The target is a PqqD family protein from Colwellia, or possibly one domain of it: MNSFTNREQITIPQQFALRSWVSLEPGLEENEWVLIDNRSGAICTCNDSAGVLLVALQNGTTCDQLADALTSRFDVSVIEARQDALLFIQQLSGTGFVYENF

The starting binder is an antibody Fv: VH: QVQLVQSGAEVKKPGSSVKVSCKASGGSFRYTLFSWVRQAPGQGLEWMGGILVILDEANYAQKFQGRVTITADESTSTAYMELSSLRSEDTAVYYCARPGEEELGGGIILYSGMDIWGQGTTVTVSS VL: QSALTQPASVSASPGQSITISCTGTSSNIGEYNSVSWYQQHPGKAPKLLIFDVSKRPSGVSHRFSGSKSGNTASLTISGLQAEDEADYYCSSHIGDYTLVFGTGTKVTVL

Folding the sequences together gives this model.
């Protein structure tokens, strides 16, 4: 009897990046970052604590690398950092600022 | 609630210019795109141009390039569209519009579509 | 420059469903998910019904739905009501904040 429950269990780290036409700018407030979709004019503001994640996304990153960036800058557990990074990416992916598996 | 209030109707002669204002209240002025859309009598919607306020960058439809200037003044929360060398076919209702806002993780995000529209400004060009 | 193609008119009876097509190219509809739909009653500014192909702003009835297949986007109005009698426009982004609108569709409720 063969088990065919899930062959996608082989993990290749997902990569994420800002789309090439998305720019990152400092916001009006000192603790604010702004993403700009230069095709559509869509804008997303993010707080300063997201800045670490946004800089990593500019060059392409993985969820594990984002979690490492968070634990190196903030007093958070690895598990919490990974959950925060994943949630952040999911929110941005739903908005079209981020793409994956490149 | 975000609102856009435009300047009043204008009657203009051919060859003159018109400058329509669009005063915004509510929402973020700096973190928005303003689009200008016109509609001639009995016709469809026509995009003229837009300005991304944070970058102070305007882009125009090719048809209007050289005749239209779009600006934004953060100190008064007002966007402007100026159309020069007016012709009778420029008779239309002129709208300003911007995306609506949504909260995301303590910040804002704009819709990709234009959710907030001014009431329109009728410009009539006649001799 | 080129408008997206819509049927000039569509009509149906109250309670029926209608679908309005919006046809473009791969470069303005097919490759991007930026299609929006607007409703406009006579003498009024347009109202956003759908953005990003299928998303509804808060306060827009679930009777309005959007979809896309290839280079054609569609707006479906289910449970047609008298107040749905209006002009409908699609739009899409084509880069540099540039919008293109469809030719417009007059919906008549019989």
């Amino acid at each position: 009897m063969n088990s065919f429950t899930n062959r996608e269990q082989i993990t290749i780290p997902q990569q994420f990046a800002l789309r090439s036409w998305v720019s990152l700018e400092p916001g009006l407030e000192e603790n604010e970052w702004v993403l700009i979709d230069n095709r559509s004019g869509a804008i997303c503001t993010c707080n300063d604590s997201a800045g670490v994640l946004l800089v990593a996304l500019q060059n392409g990153t993985t969820c594990d690398q984002l979690a490492d960036a968070l634990t190196s800058r903030f007093d958070v557990s690895v598990i919490e950092a990974r959950q925060d990074a994943l949630l952040f990416i999911q929110q941005l992916s739903g908005t079209g600022f981020v793409y994956e598996n490149f | 609630q975000v609102q856009l209030v435009q300047s009043g109707a204008e009657v203009k002669k051919p060859g003159s210019s018109v400058k329509v204002s669009c005063k915004a209240s509510g929402g973020s002025f700096r973190y928005t795109l303003f689009s200008w859309v016109r509609q001639a009598p009995g016709q469809g919607l026509e995009w003229m141009g837009g300005i991304l306020v944070i970058l102070d960058e305007a882009n125009y439809a090719q048809k209007f390039q050289g005749r239209v200037t779009i600006t934004a003044d953060e100190s008064t929360s007002t966007a402007y569209m100026e159309l020069s060398s007016l012709r009778s076919e420029d008779t239309a209702v002129y709208y300003c519009a911007r995306p609506g806002e949504e909260e995301l993780g303590g910040g804002i995000i704009l819709y990709s579509g234009m959710d907030i529209w001014g009431q329109g400004t009728t410009v009539t060009v006649s001799s | 420059q080129s408008a997206l193609t819509q049927p000039a008119s569509v009509s149906a009876s109250p309670g029926q469903s209608i679908t309005i097509s919006c046809t473009g190219t791969s470069s303005n509809i097919g490759e991007y998910n930026s299609v929006s739909w607007y409703q406009q009653h006579p003498g009024k500014a347009p109202k956003l019904l759908i953005f990003d192909v299928s998303k509804r702003p808060s306060g827009v009835s679930h009777r309005f739905s959007g979809s896309k297949s290839g280079n054609t986007a569609s707006l479906t109005i289910s449970g047609l009501q008298a107040e749905d009698e209006a002009d409908y426009y699609c739009s899409s982004h084509i880069g540099d904040y540039t919008l293109v609108f469809g030719t417009g569709t007059k919906v008549t409720v019989l």

Numbering is sequential along each chain. H: and L: mark the antibody's heavy and light chains, and unprefixed residues belong to the target. Every structure and change in binding described here is a computational prediction, not a measured result.

The site spans strands carrying Glu32, Val34, Ile36 and Gly41 to Asn47, a loop with Asn38, Arg39 and Ser40, and a helix bearing Phe88, Gln91 and Thr95. The heavy chain meets the strands and helix, with H:Leu52 resting on Ile43, while the light chain meets the loop. Each mutant is compared with the parent sequence, the best design so far.

## Mutant 1

The substitutions are H:isoleucine 109 to aspartate, L:glycine 95 to aspartate and L:tyrosine 97 to leucine. The old residues graze Ile43 and Cys44, Arg39, and Gly41, respectively.

The calculation strongly disfavors this mutant and yields no reliable pose. A carboxylate beside nonpolar Ile43 may pay heavily for shedding water, but the three effects cannot be separated.

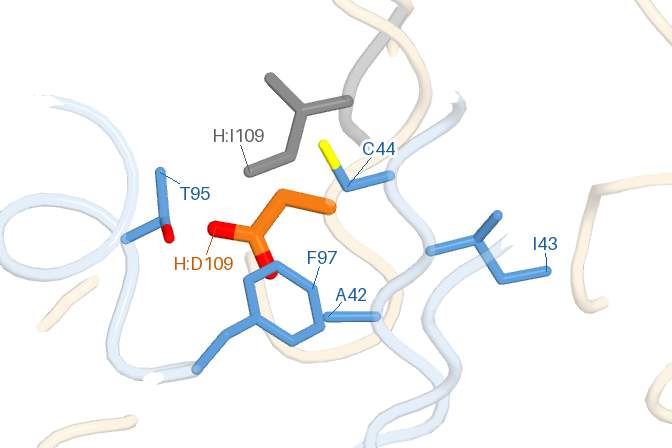
H:isoleucine 109 to aspartate, overlaid on the parent's pose near Ile43 and Cys44, with the old side chain gray, the new orange and target residues blue. Here and below, any dashes link polar atoms that lie close in one sampled model; the discussion ignores those that don't recur across predictions.

## Mutant 2

H:tyrosine 31, which lies against and hydrogen-bonds to Glu32, goes to tryptophan. H:leucine 104, resting on Gln91, goes to tyrosine, and L:tyrosine 97, skimming Gly41, to leucine.

The set is predicted to be harmless but no improvement, so the parent stays. H:Tyr104 spreads over Cys44, Phe88 and Gln91, L:Leu97 meets Ile36, and H:Gly106 gains a backbone bond with Asn47. H:Trp31 covers Glu32 and Thr45 without the hydrogen bond, a loss that may offset the gains.

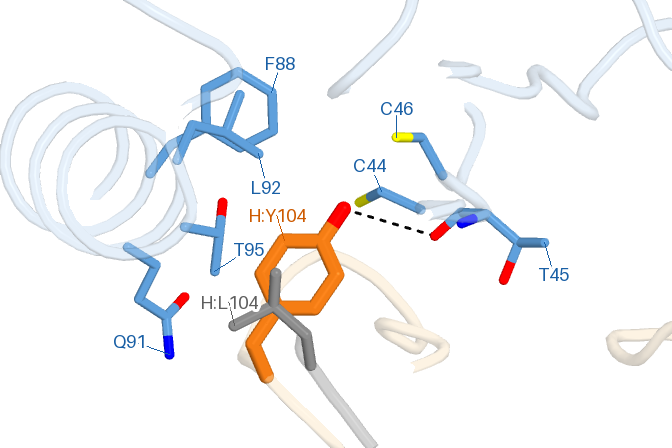
H:leucine 104 to tyrosine, with Cys44, Phe88 and Gln91.

## Mutant 3

Here H:leucine 110 goes to methionine, L:aspartate 96 to asparagine and L:tyrosine 97 to serine. The originals only brush Ile43, Asn38 and Gly41, in that order.

Predicted binding is essentially unchanged. Flexible, nonpolar H:Met110 settles against Cys44, Thr95 and Phe97, while neither new light-chain residue keeps a lasting contact. Gains and losses may cancel.

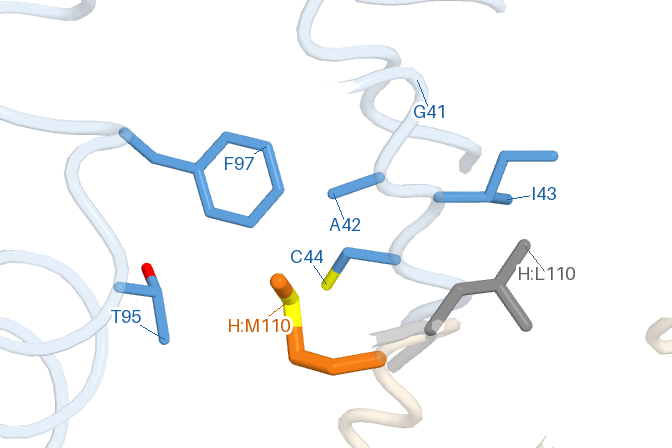
H:leucine 110 to methionine, with Cys44, Thr95 and Phe97.

## Mutant 4

H:isoleucine 54, seated on Val34, goes to glutamate. H:glycine 107 to serine and H:isoleucine 109 to valine alter fringe contacts, the first with Thr45 and the second with Ile43 and Cys44.

This mutant is expected to be a weaker binder, and its pose is uncertain. Glutamate plausibly suits neither hydrophobic Val34 nor nearby acidic Glu25.

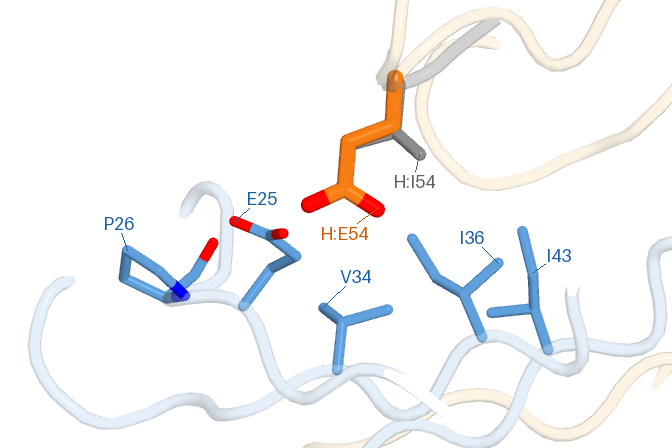
H:isoleucine 54 to glutamate on the parent's pose, with Glu25 and Val34.

## Mutant 5

The substitutions are H:leucine 104 to histidine, L:histidine 93 to glutamate and L:glycine 95 to tyrosine. In the parent, the first two lie against Gln91 and Ser40, and the glycine just reaches Arg39.

The combination is computed to be unfavorable, with no dependable pose. Disturbing the helix and loop contacts together may be too much.

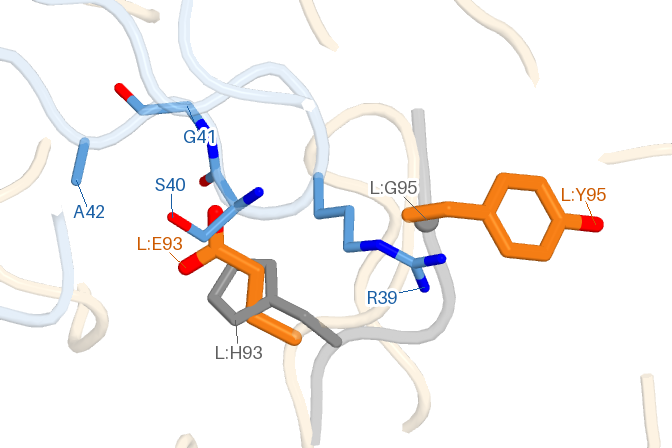
L:histidine 93 to glutamate and L:glycine 95 to tyrosine on the parent's pose, with Arg39 and Ser40.

## Mutant 6

H:leucine 33, which has no lasting target contact, goes to arginine. With it come H:isoleucine 109 to aspartate, at the edge of Ile43 and Cys44, and L:glycine 95 to aspartate, near Arg39.

These are predicted to weaken binding greatly, leaving the pose unresolved. Mutant 1 shares both aspartates, so suspicion falls on at least one of them.

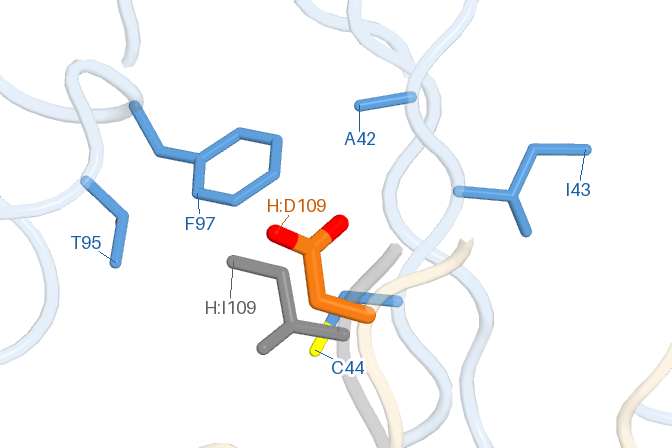
H:isoleucine 109 to aspartate, with Ile43, Cys44 and Phe97.

## Mutant 7

H:isoleucine 54, on Val34, goes to serine. H:leucine 55, grazing Glu25 and Ile36, goes to asparagine, and H:isoleucine 108, grazing Cys44 and Thr45, to histidine.

The result is computed to be very unfavorable, and no trustworthy pose emerges. Replacing three aliphatic side chains with polar ones probably strips away too much hydrophobic surface.

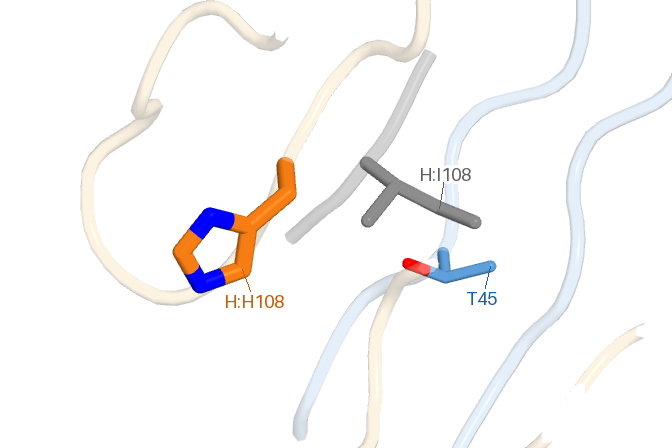
H:isoleucine 108 to histidine, beside Thr45.

## Mutant 8

H:tyrosine 31, the partner of Glu32, goes to leucine. H:isoleucine 109 goes to arginine and H:leucine 110 to glutamine; both originals skim Ile43, and the former also Cys44.

The calculation neither favors nor disfavors this mutant. H:Leu31 loses Glu32 and only brushes Thr45, the other two keep their faint contacts, and L:Tyr97 gains Ile36. Position H:109 can thus tolerate a charge, perhaps because arginine, unlike aspartate, is long enough to hold it toward solvent.

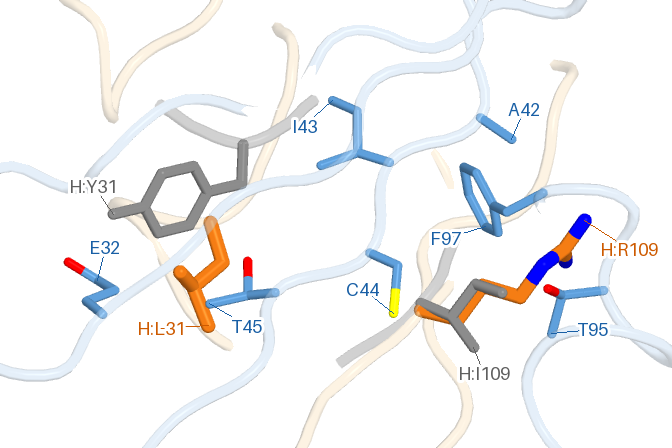
H:tyrosine 31 to leucine and H:isoleucine 109 to arginine, with Glu32, Ile43 and Thr45.

## Mutant 9

This mutant combines H:leucine 33 to tyrosine, H:glycine 107 to aspartate and L:glycine 95 to leucine. The old leucine holds no target contact, and the glycines graze Thr45 and Arg39, respectively.

Predicted binding stays about level, although the pose shifts. H:Asp107 meets Cys44 and Cys46, L:Asn33 forms a backbone bond with Arg39, and L:Tyr32 and L:Tyr97 gain Asn38 and Ile36. H:Tyr31 no longer lies against Glu32, so the shift seems to trade one contact for others.

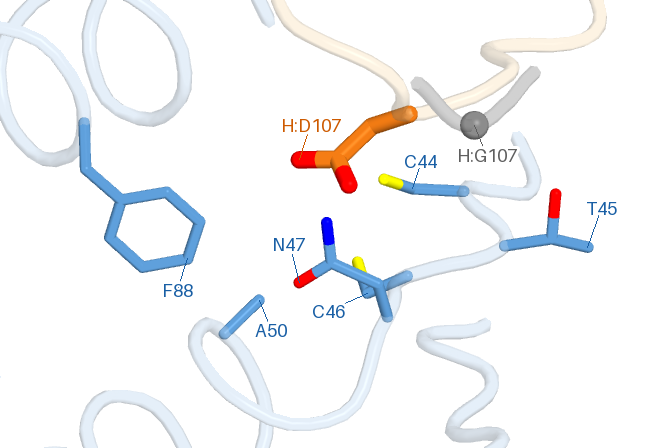
H:glycine 107 to aspartate, with Cys44 and Cys46.

## Mutant 10

H:leucine 33, clear of the target, goes to isoleucine, and H:isoleucine 54, on Val34, to asparagine. L:tyrosine 32, which lies against and hydrogen-bonds to Arg39, goes to isoleucine.

The set is computed to be neutral. H:Asn54 keeps Val34 and hydrogen-bonds to Glu32 and the Leu28 backbone, while H:Ile33 reaches Ile43. L:Ile32 stays on Arg39 but cannot replace the hydrogen bond. A polar residue at H:54 appears acceptable when it finds partners.

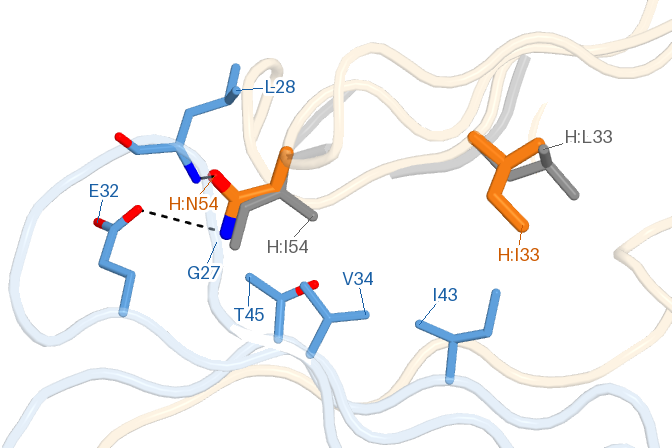
H:isoleucine 54 to asparagine and H:leucine 33 to isoleucine, with the parent overlaid on the new pose near Leu28, Glu32, Val34 and Ile43.

## Mutant 11

The substitutions are H:arginine 30 to glutamine, H:tyrosine 31 to phenylalanine and H:leucine 104 to lysine. The old residues brush Leu28, hydrogen-bond to Glu32 and rest on Gln91, respectively.

The mutant is predicted to weaken binding, and its pose is unreliable. Mutants 2 and 8 tolerate losing the Glu32 bond, so the lysine or glutamine is the likelier cause.

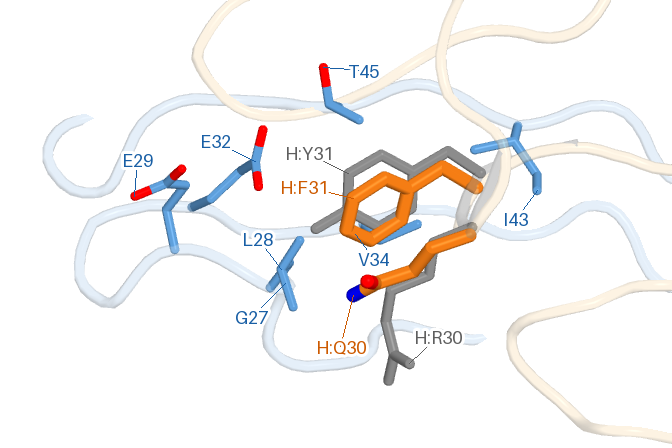
H:tyrosine 31 to phenylalanine and H:arginine 30 to glutamine on the parent's pose, with Leu28 and Glu32.

## Mutant 12

H:isoleucine 54, on Val34, goes to phenylalanine, and H:isoleucine 108, skimming Cys44 and Thr45, to arginine. L:asparagine 28, with no stable target contact, goes to aspartate.

The calculation disfavors the set and settles on no clear pose. The ring may crowd Val34, or H:108 may need to stay nonpolar, as mutant 7 also suggests.

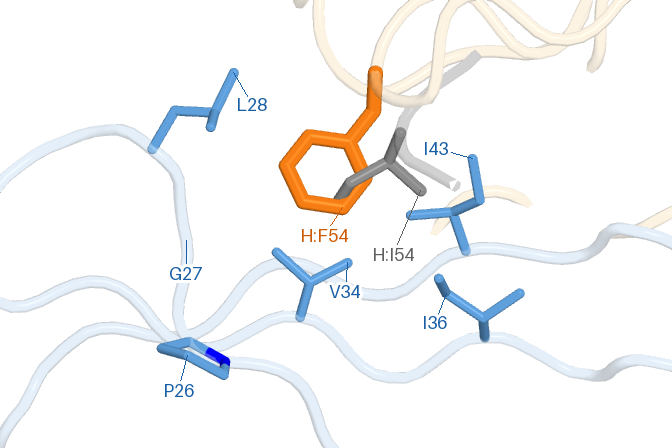
H:isoleucine 54 to phenylalanine, with Val34, Ile36 and Ile43.

## Mutant 13

H:arginine 30, brushing Leu28, goes to alanine, and H:leucine 104, against Gln91, to serine. L:threonine 98, which holds no target contact, goes to aspartate.

A much weaker binder is expected, with no credible pose. Histidine, lysine and now serine at H:104 all accompany predicted losses, whereas tyrosine does not, suggesting a need for broad hydrophobic surface. Changes at H:30 confound two of those cases.

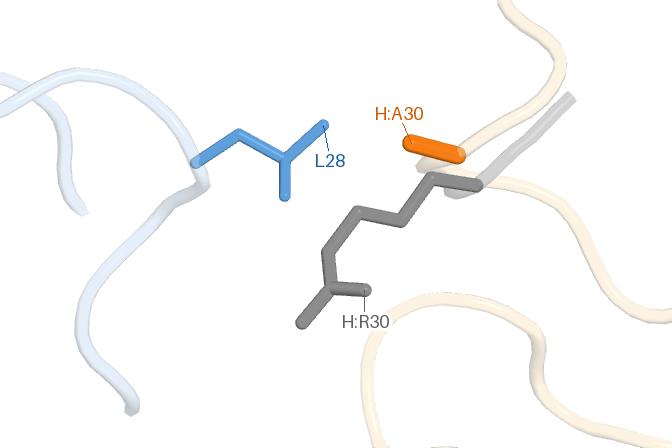
H:arginine 30 to alanine, beside Leu28.

## Mutant 14

The substitutions are H:isoleucine 54 to valine, L:glycine 95 to aspartate and L:tyrosine 97 to phenylalanine. The isoleucine sits on Val34, while the other two graze Arg39 and Gly41.

The calculation strongly favors this mutant, which becomes the parent sequence. L:Asp95 forms a salt bridge with Arg39. L:Phe97 lies over Asn38, Ser40 and Gly41 and makes a backbone hydrogen bond with Arg39. H:Val54 only brushes Ile36 and Ile43, but H:Tyr31 gains Ile43, H:Leu110 gains Phe97, and the H:Leu104 backbone bonds to Gln91.

A closer fit to the loop probably helps, though no substitution is isolated. With L:Asp95 accommodated here, H:Asp109 becomes the main suspect in mutants 1 and 6.

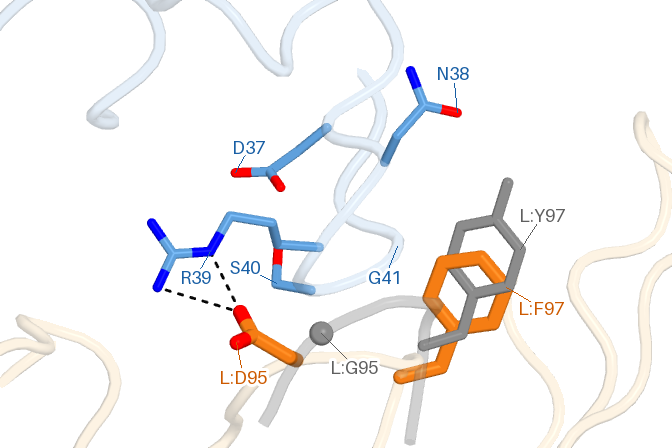
L:tyrosine 97 to phenylalanine and L:glycine 95 to aspartate, with Asn38, Arg39, Ser40 and Gly41.

## Mutant 15

H:glycine 113, with no lasting target contact, goes to alanine. L:aspartate 95, paired with Arg39, returns to glycine, and L:phenylalanine 97, lying along Asn38 to Gly41, goes to arginine.

The set is predicted to strengthen binding and is carried forward. L:Arg97 keeps the Arg39 backbone bond and the contacts with Ser40 and Gly41, and adds a hydrogen bond to Asn38. L:Gly95 gives up the salt bridge, but L:Glu31 takes it over. Arginine's long stem and polar tip likely suit this loop. H:Ala113 stays clear of the target, so contacts reveal no role for it.

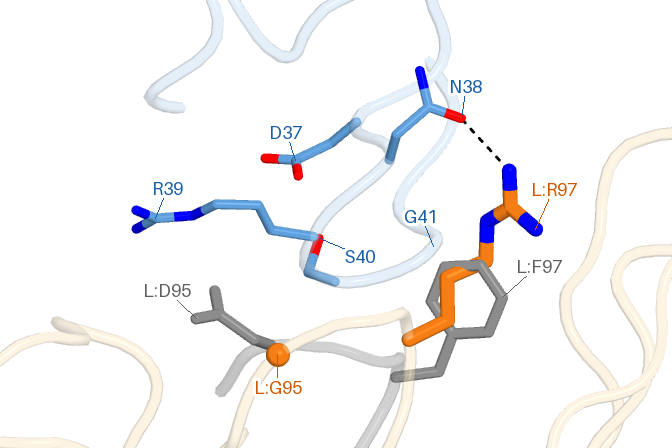
L:phenylalanine 97 to arginine and L:aspartate 95 to glycine, with Asn38, Arg39, Ser40 and Gly41.

## The resulting design

Mutant 15 is the best design overall: VH: QVQLVQSGAEVKKPGSSVKVSCKASGGSFRYTLFSWVRQAPGQGLEWMGGILVVLDEANYAQKFQGRVTITADESTSTAYMELSSLRSEDTAVYYCARPGEEELGGGIILYSAMDIWGQGTTVTVSS VL: QSALTQPASVSASPGQSITISCTGTSSNIGEYNSVSWYQQHPGKAPKLLIFDVSKRPSGVSHRFSGSKSGNTASLTISGLQAEDEADYYCSSHIGDRTLVFGTGTKVTVL

It differs from the start only at H:Val54, H:Ala113 and L:Arg97, yet is expected to be a much stronger binder, with a confidently modelled interface.

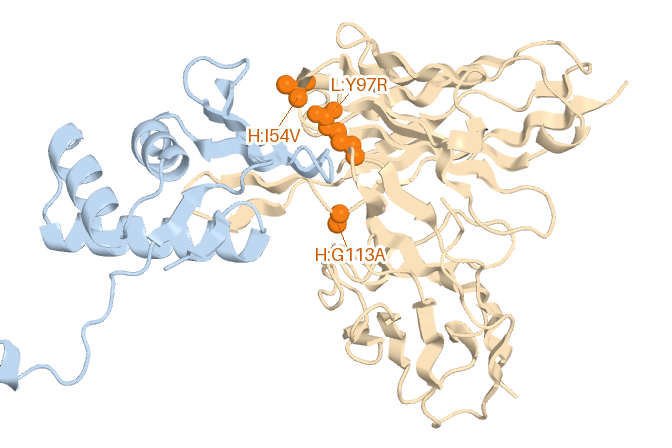
The final complex, with the target pale blue, the binder pale orange and side chains that differ from the start as orange spheres.

## What this target wants

At the target's loop, the predictions favor a large residue at L:97 that lies along Ser40 and Gly41 while its backbone bonds to Arg39, with a hydrogen-bonding tip for Asn38. Both improved designs give Arg39 an acidic partner, at L:95 or L:31. L:Tyr32 and L:His93 complete this patch.

On the strands, they favor nonpolar cover for Ile43 and Ile36 from H:Tyr31, H:Leu52, H:Leu55 and H:Tyr111, alongside a compact, uncharged residue at H:54. H:Tyr31 also bonds to Glu32, while H:Ile109 and H:Tyr111 pair backbone to backbone with Thr45 and Ile43. Around Phe88, Gln91, Thr95 and Phe97, they favor hydrophobic residues at H:104, H:108 and H:110.

They argue against aspartate at H:109, glutamate or phenylalanine at H:54, strongly polar replacements at H:104 or H:108, and giving up H:Arg30, which finally rests on Leu28. Each caution is an inference from substitutions made in groups.